Client: Which surface of the target does this binder cover?

Consultant: A largely helical face of the C-terminal domain of glutathione S-transferase U28 from Arabidopsis thaliana. It is rich in aromatic and other nonpolar side chains, with an aspartate and several polar groups among them. The 84-residue minibinder lays its first helix along that face.

Client: Here is the target sequence: DPQSRATARFWADYADKTISFEGGRKIWGNKKGEEQEKGKKEFLESLKVLEAELGDKSYFGGETFGYVDITLVPFYSWFYALEKCGDFSVEAECPKIVAWGKRCVERNSVAATLPESEKVYQQVLKL

And the starting binder: MTLRELYLFTRAQRIFLAYEYDDISPAEAEEHLSRLAKKMGLVSFELDLDDDGDGKSMNVTFVDKDGKEKILSFTPNEASLEVR

The two are predicted to dock like this:
């Protein structure tokens, strides 16, 4: 379906540019202060846009795990590190995104290949 | 695993999942990995994709800026990074 594929590509690109490693860098790469607060606001604004797109769907692809989900889920493990560095809760701000992440990790392929959240945080601390 | 390696691992996982779910072809997977390798400044990389009766696998053998050869391995049940 060309329309569905184009929409999926748009949201995958958005997620890659906003929630990826570079999107969170202002949070984990800065000390508490003005730059970190700006990074937190931008990250959360972007995540809320993604949460609105998710809406009441089980996955961004609807009832099935699709391309947008594939793009976003590898960074789910990074949320813990961002929360610890920036002193905020993703679940408090975007509960549907956290519920979505938990659904995704029930899938064997995701659970088996996704790095543990604590290990991601430990590597961030070594900066 | 360093932060640089973790980033590479996270991005490679995205490519493997897309390949595993048939959202991209082997050629598209190589294109994505080539772009990632260029973005990260890897010295070299080699992709090995396999699809047999037990599922798909992806192995990325690469040399980073430190000159060390490393292998990222993904299957439906396991993922690892090894340094040679």
């Amino acid at each position: 379906d060309p329309q569905s594929r184009a929409t999926a590509r748009f949201w995958a690109d958005y997620a890659d540019k906003t929630i990826s490693f570079e999107g969170g860098r202002k949070i984990w790469g800065n000390k508490k202060g003005e730059e970190q607060e700006k990074g937190k606001k931008e990250f959360l604004e972007s995540l809320k846009v993604l949460e609105a797109e998710l809406g009441d769907k089980s996955y961004f692809g609807g009832e099935t795990f699709g391309y947008v989900d594939i793009t976003l889920v590898p960074f789910y493990s990074w949320f813990y590190a961002l929360e610890k560095c920036g002193d905020f809760s993703v679940e408090a701000e975007c509960p549907k995104i956290v519920a979505w992440g938990k659904r995704c990790v029930e899938r064997n392929s995701v659970a088996a290949t996704l790095p543990e959240s604590e290990k991601v945080y430990q590597q961030v601390l070594k900066l | 695993m360093t932060l640089r390696e973790l980033y590479l691992f996270t991005r490679a996982q995205r490519i493997f999942l897309a390949y595993e779910y048939d959202d991209i072809s082997p050629a598209e997977a190589e294109e994505h990995l080539s772009r990632l390798a260029k973005k990260m400044g890897l010295v070299s990389f080699e992709l090995d994709l396999d699809d047999d009766g037990d599922g798909k696998s992806m192995n990325v053998t690469f040399v980073d800026k430190d000159g060390k050869e490393k292998i990222l391995s993904f299957t439906p049940n396991e993922a690892s990074l090894e340094v040679r």

How should I read the comparisons?

Consultant: Each variant is compared with the incumbent, the best design so far. All structures and outcomes are computed predictions, unconfirmed by experiment.

Client: What does p.Tyr21Met do, in the binder's first helix?

Consultant: The variant is expected to be a comparable binder, so the incumbent stays. Tyr21 rests against target Phe65, Ile70 and Arg107 and hydrogen-bonds to Arg107. Methionine lacks the ring and hydroxyl, but it has no reliable modelled position, so the contacts don't explain the tolerance.

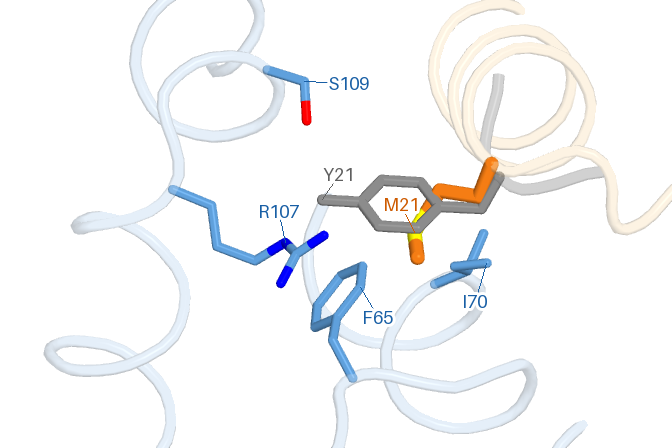
The p.Tyr21Met substitution beside target Phe65, Ile70 and Arg107, with the old side chain gray, the new one orange and target residues blue. In every panel, a dashed line is a polar contact in that particular model; the text goes by what most predictions agree on, which may be fewer bonds.

Client: And p.Thr2Asn, in the loop before that helix?

Consultant: Predicted binding is about the same, and threonine remains. Thr2 only grazes target Gln123, whereas Asn2 makes a backbone hydrogen bond to it. An added bond need not bring an overall gain.

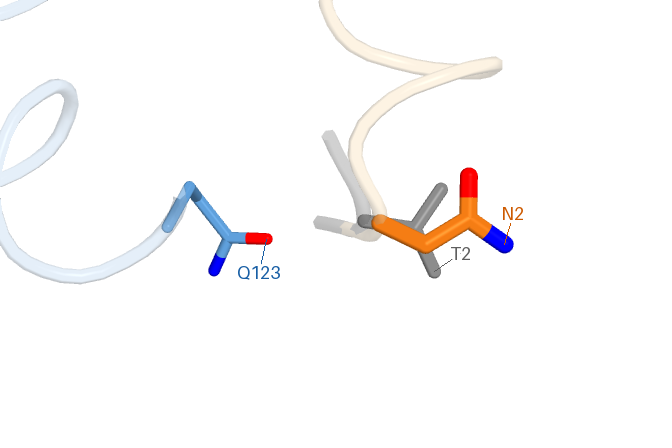
The p.Thr2Asn substitution with target Gln123.

Client: What about p.Gln13Tyr, midway along the first helix?

Consultant: This is expected to be a weaker binder. Gln13 fits against target Pro74, Thr113 and Leu114, hydrogen-bonding to both the backbone and side chain of Thr113. Tyrosine's placement is uncertain, but its ring may be too bulky for that space.

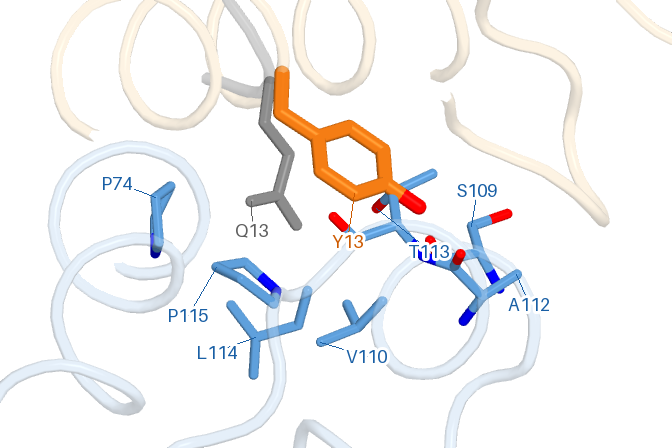
The p.Gln13Tyr variant overlaid on the incumbent's pose, near target Pro74, Thr113 and Leu114.

Client: How does p.Leu17Asp fare, one turn further on?

Consultant: A weaker binder is expected. Leu17 lies against target Ile70 and Ser109. The aspartate cannot be placed with confidence, though putting a charge on a partly nonpolar patch plausibly costs favorable interactions with water.

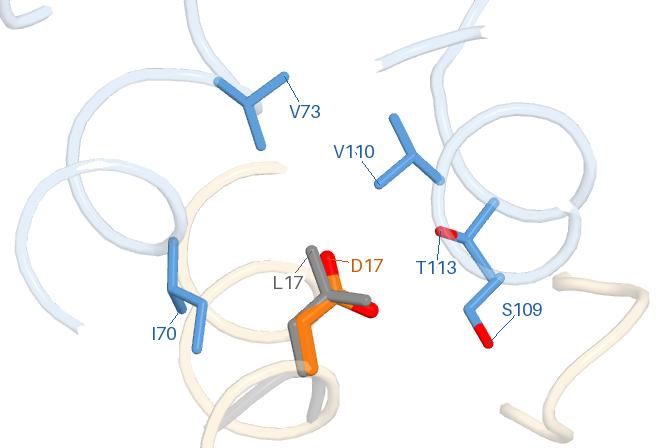
The p.Leu17Asp variant overlaid on the incumbent's pose, near target Ile70, Ser109 and Val110.

Client: What happens with p.Leu3Ala, near the start of the helix?

Consultant: It is expected to be an equivalent binder and is not carried forward. Leu3 reaches target Phe21, Trp28, Trp78 and Leu127. Alanine keeps Phe21 and Leu127, while binder Tyr21 gains contact with target Ser109. Reaching the tryptophans from this position seems dispensable.

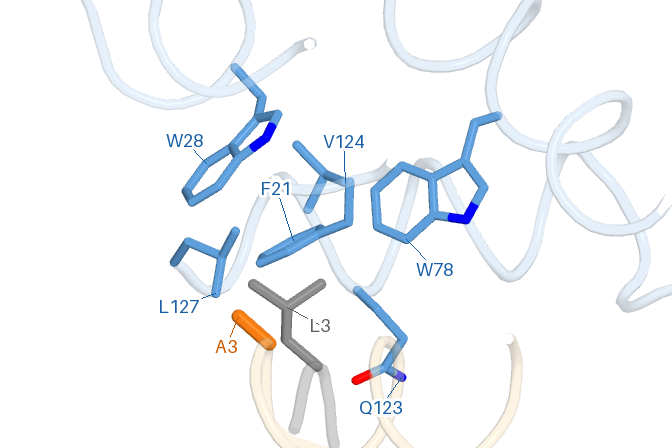
The p.Leu3Ala substitution among target Phe21, Trp28, Trp78 and Leu127.

Client: And p.Gln13Lys?

Consultant: That variant is expected to be a weaker binder. It gives up the amide that bonds to target Thr113, and its own arrangement is unresolved. A long, charged side chain may be poorly accommodated beside target Pro74 and Leu114.

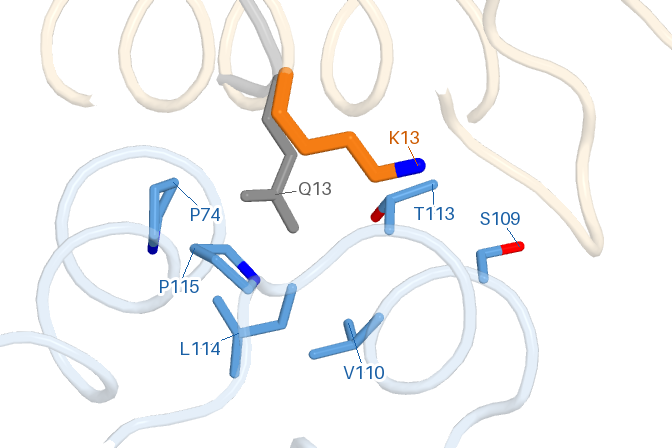
The p.Gln13Lys variant overlaid on the incumbent's pose, near target Pro74, Thr113 and Leu114.

Client: What of two loop substitutions together, p.Thr2Gln and p.Asn77Val?

Consultant: Together they are expected to give a weaker binder. Binder Thr2 brushes target Gln123, and binder Asn77 scarcely reaches target Asn108 and Ala112. With no dependable structure for the variant, those marginal contacts don't explain the loss, and neither substitution can be singled out.

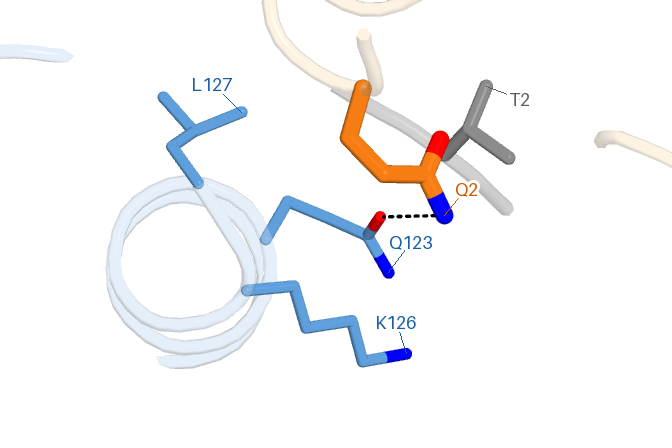
The p.Thr2Gln substitution near target Gln123, Lys126 and Leu127.

Client: How about p.Leu3Asn?

Consultant: The expectation is a weaker binder. Leucine's contacts with target Phe21, Trp28, Trp78 and Leu127 give way to an uncertain arrangement. Since alanine is tolerated, the likely problem is a polar amide in a greasy cluster, more than lost bulk.

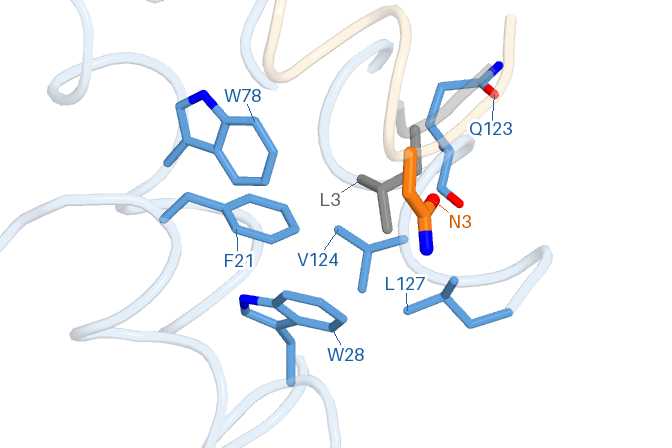
The p.Leu3Asn variant overlaid on the incumbent's pose, among target Phe21, Trp28, Trp78 and Leu127.

Client: What does p.Asp23Glu do, in the loop after the first helix?

Consultant: It is expected to be a stronger binder and becomes the incumbent. Asp23 only skims target Gly66, Tyr67 and Ile70. Glu23 settles against Tyr67 and makes a backbone hydrogen bond to target Arg5. The charge is unchanged, so the extra methylene probably supplies useful reach.

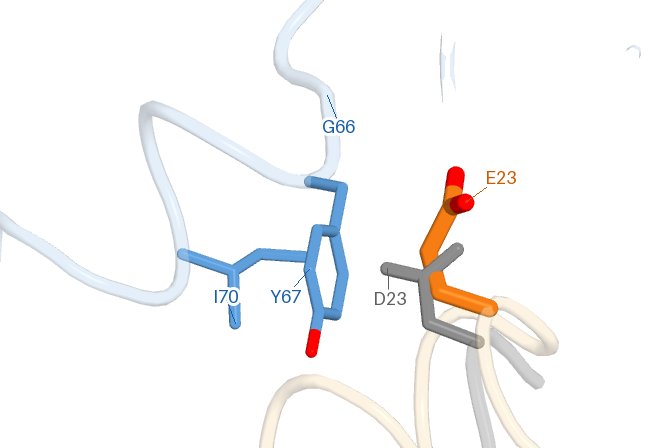
The p.Asp23Glu substitution beside target Gly66, Tyr67 and Ile70.

Client: On that background, what about p.Leu3Ala with p.Gln13Lys?

Consultant: The pair is expected to make a much weaker binder. It trims the leucine facing the target's aromatic cluster and replaces the glutamine bonded to target Thr113, and neither new residue is reliably placed. The single variants point toward lysine, but this comparison cannot divide the blame.

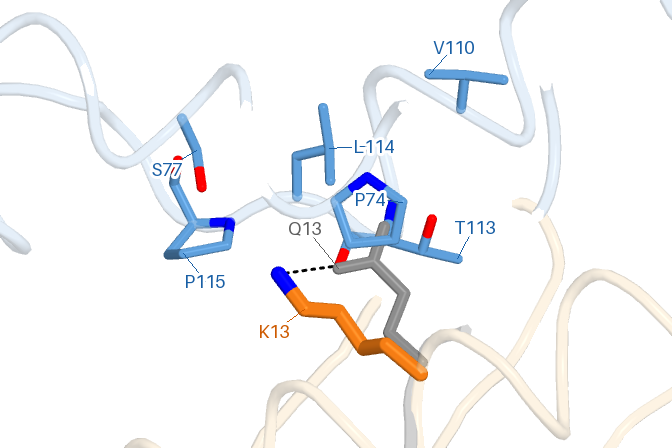
The p.Gln13Lys substitution near target Pro74, Thr113 and Leu114.

Client: And p.Arg11Leu, in the first helix?

Consultant: A much stronger binder is expected, and this becomes the incumbent. Arg11 forms a salt bridge with target Asp16 in the starting design, but hardly touches it once Glu23 is present. Leu11 rests on target Phe75, and binder Tyr7 gains contact with target Trp78. Trading an underused charge for nonpolar packing likely suits this aromatic patch.

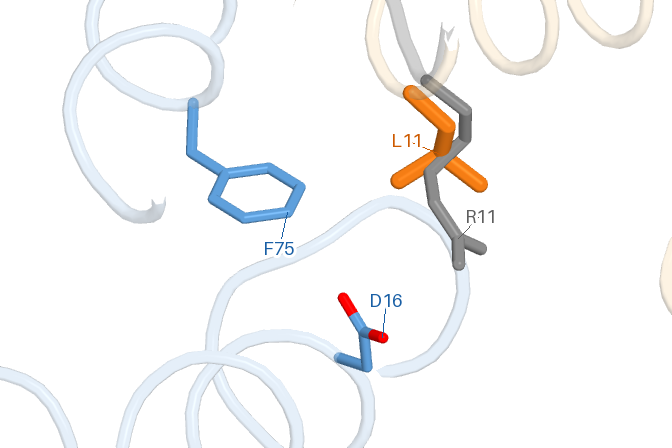
The p.Arg11Leu substitution with target Asp16 and Phe75.

Client: What comes of p.Leu6Glu in the first helix with p.Glu78Tyr in the fourth strand?

Consultant: This variant is expected to be a stronger binder, so both are carried forward. Glu6 keeps leucine's contacts with target Trp78, Val120 and Gln123 and adds Lys119, whose charge may complement it, though no salt bridge appears. Binder position 78 barely reaches target Ala112 and Thr113 with either residue, and binder Thr10 gains contact with target Pro115. Neither substitution can take the credit alone.

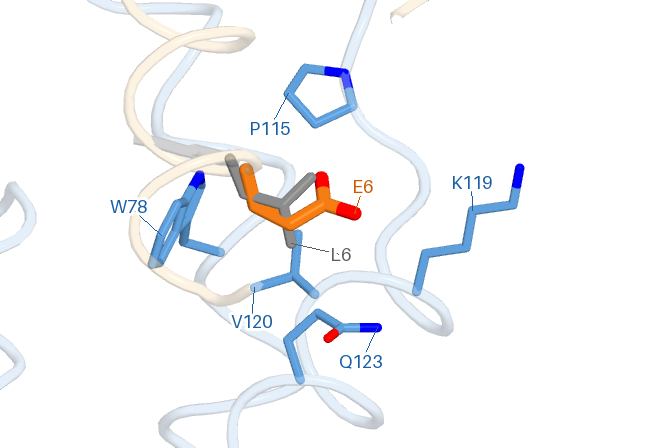
The p.Leu6Glu substitution among target Trp78, Lys119, Val120 and Gln123.

Client: How does p.Ala79Leu compare, in the same strand?

Consultant: It is expected to be a far weaker binder. Both residues touch target Thr113, but with leucine, binder Phe9 and Thr10 lose target Pro115. Binder Gln13 also loses target Pro74, although it gains a hydrogen bond to the Thr113 backbone. The larger side chain may nudge the helix out of its seat.

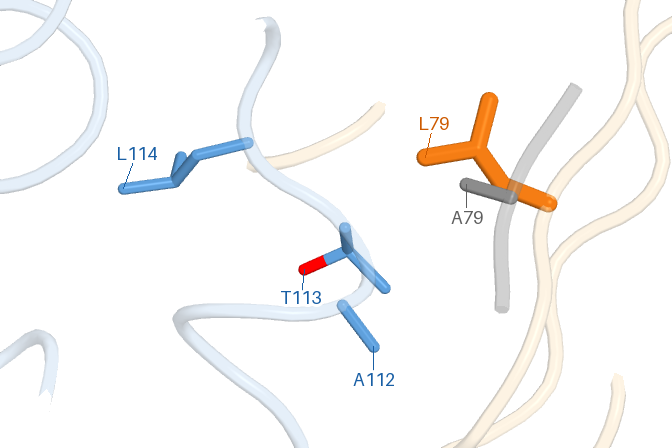
The p.Ala79Leu substitution beside target Ala112, Thr113 and Leu114.

Client: And p.Thr10Met combined with p.Ala79Ile?

Consultant: The prediction is a much weaker binder. Thr10 nestles among target Pro74, Phe75, Trp78 and Pro115 and hydrogen-bonds to Trp78, while binder Ala79 meets target Thr113. The variant's geometry is uncertain. Losing the hydroxyl or crowding either site could be responsible.

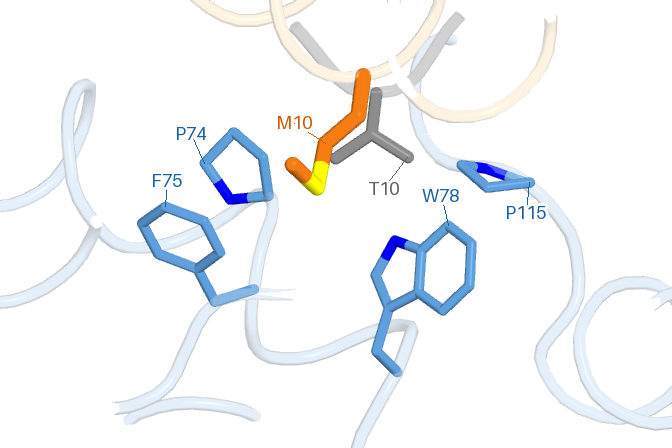
The p.Thr10Met substitution among target Pro74, Phe75, Trp78 and Pro115.

Client: What about p.Gln13Ala?

Consultant: It is expected to be a stronger binder and takes over as incumbent. Alanine gives up glutamine's packing and its hydrogen bond to target Thr113, which it only grazes, and binder Leu17 loses target Ile70. However, binder Ala79 gains a backbone-to-backbone hydrogen bond with target Ala112. A small residue may let the strand approach, which also fits the setbacks with tyrosine and lysine.

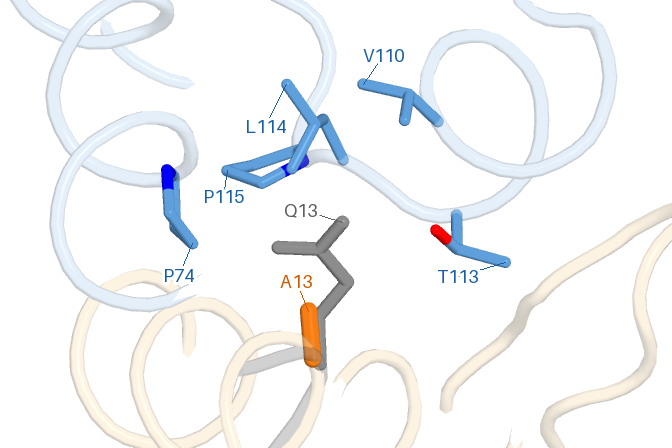
The p.Gln13Ala substitution near target Pro74, Thr113 and Leu114.

Client: What does its neighbor p.Arg14Asp do?

Consultant: A far weaker binder is expected. Arg14 forms a salt bridge with target Asp16, hydrogen-bonds to the backbone of target Thr71, and lies along Thr71, Pro74 and Phe75. Aspartate has no trustworthy placement, but it is presumably too short for those contacts and would repel Asp16.

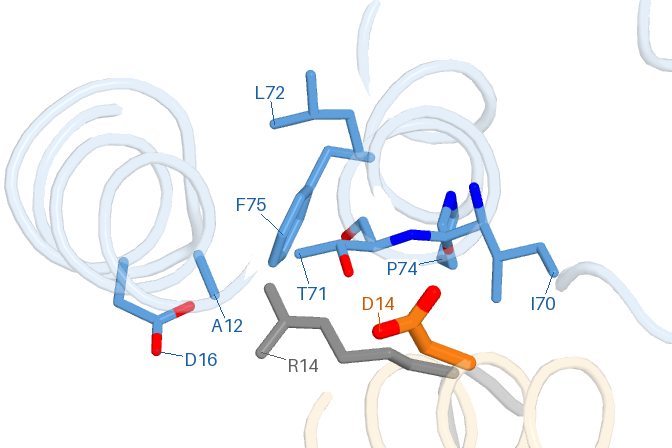
The p.Arg14Asp variant overlaid on the incumbent's pose, near target Asp16, Thr71, Pro74 and Phe75.

Client: And p.Phe9Ile, also in the first helix?

Consultant: It is expected to be a similar binder, so phenylalanine stays. Either side chain covers target Pro115, suggesting that the ring is optional. Binder Met1 trades its backbone hydrogen bond to target Gln123 for packing, and binder Leu17 gains contact with target Ser109.

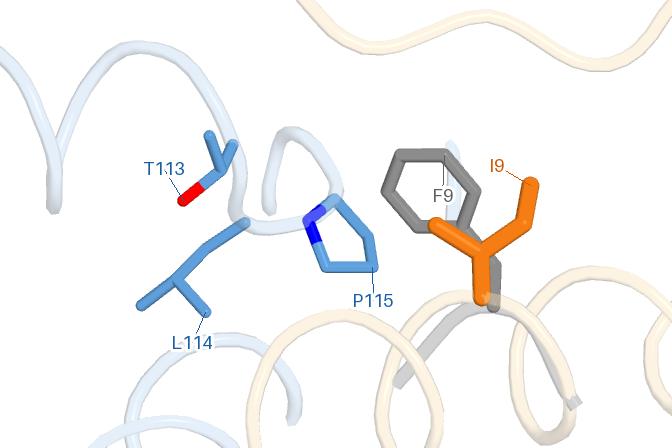
The p.Phe9Ile substitution beside target Thr113, Leu114 and Pro115.

Client: Which design ranks best overall?

Consultant: The one carrying p.Leu6Glu, p.Arg11Leu, p.Gln13Ala, p.Asp23Glu and p.Glu78Tyr. It is expected to be a much stronger binder than the start, and its interface is confidently modelled.

Its sequence is: MTLREEYLFTLAARIFLAYEYDEISPAEAEEHLSRLAKKMGLVSFELDLDDDGDGKSMNVTFVDKDGKEKILSFTPNYASLEVR

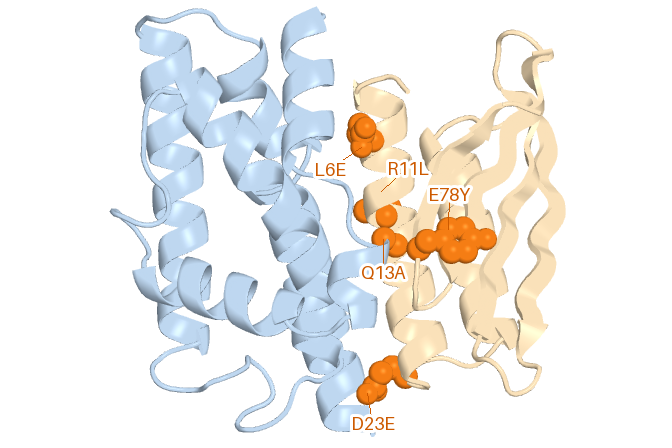
The whole final complex, with the target pale blue, the binder pale orange and side chains that differ from the start as orange spheres.

Client: So what does this target want from a binder?

Consultant: The predictions favor a helix with a mostly nonpolar face: Leu3 and Tyr7 against target Phe21 and Trp78, Leu11 on target Phe75, and phenylalanine or isoleucine at position 9 over target Pro115. Within that face they favor Arg14 paired with target Asp16. Binder Thr10 bonds to target Trp78 and looks worth keeping, though no variant changes it alone. At the edges they favor Glu23 reaching target Tyr67, and the binder's Glu6 and Tyr78 taken together.

They also favor alanine at binder positions 13 and 79, near target Thr113, even at the cost of a side-chain hydrogen bond. The things to avoid are bulk at those two positions, a polar amide at position 3, and aspartate at position 14 or 17.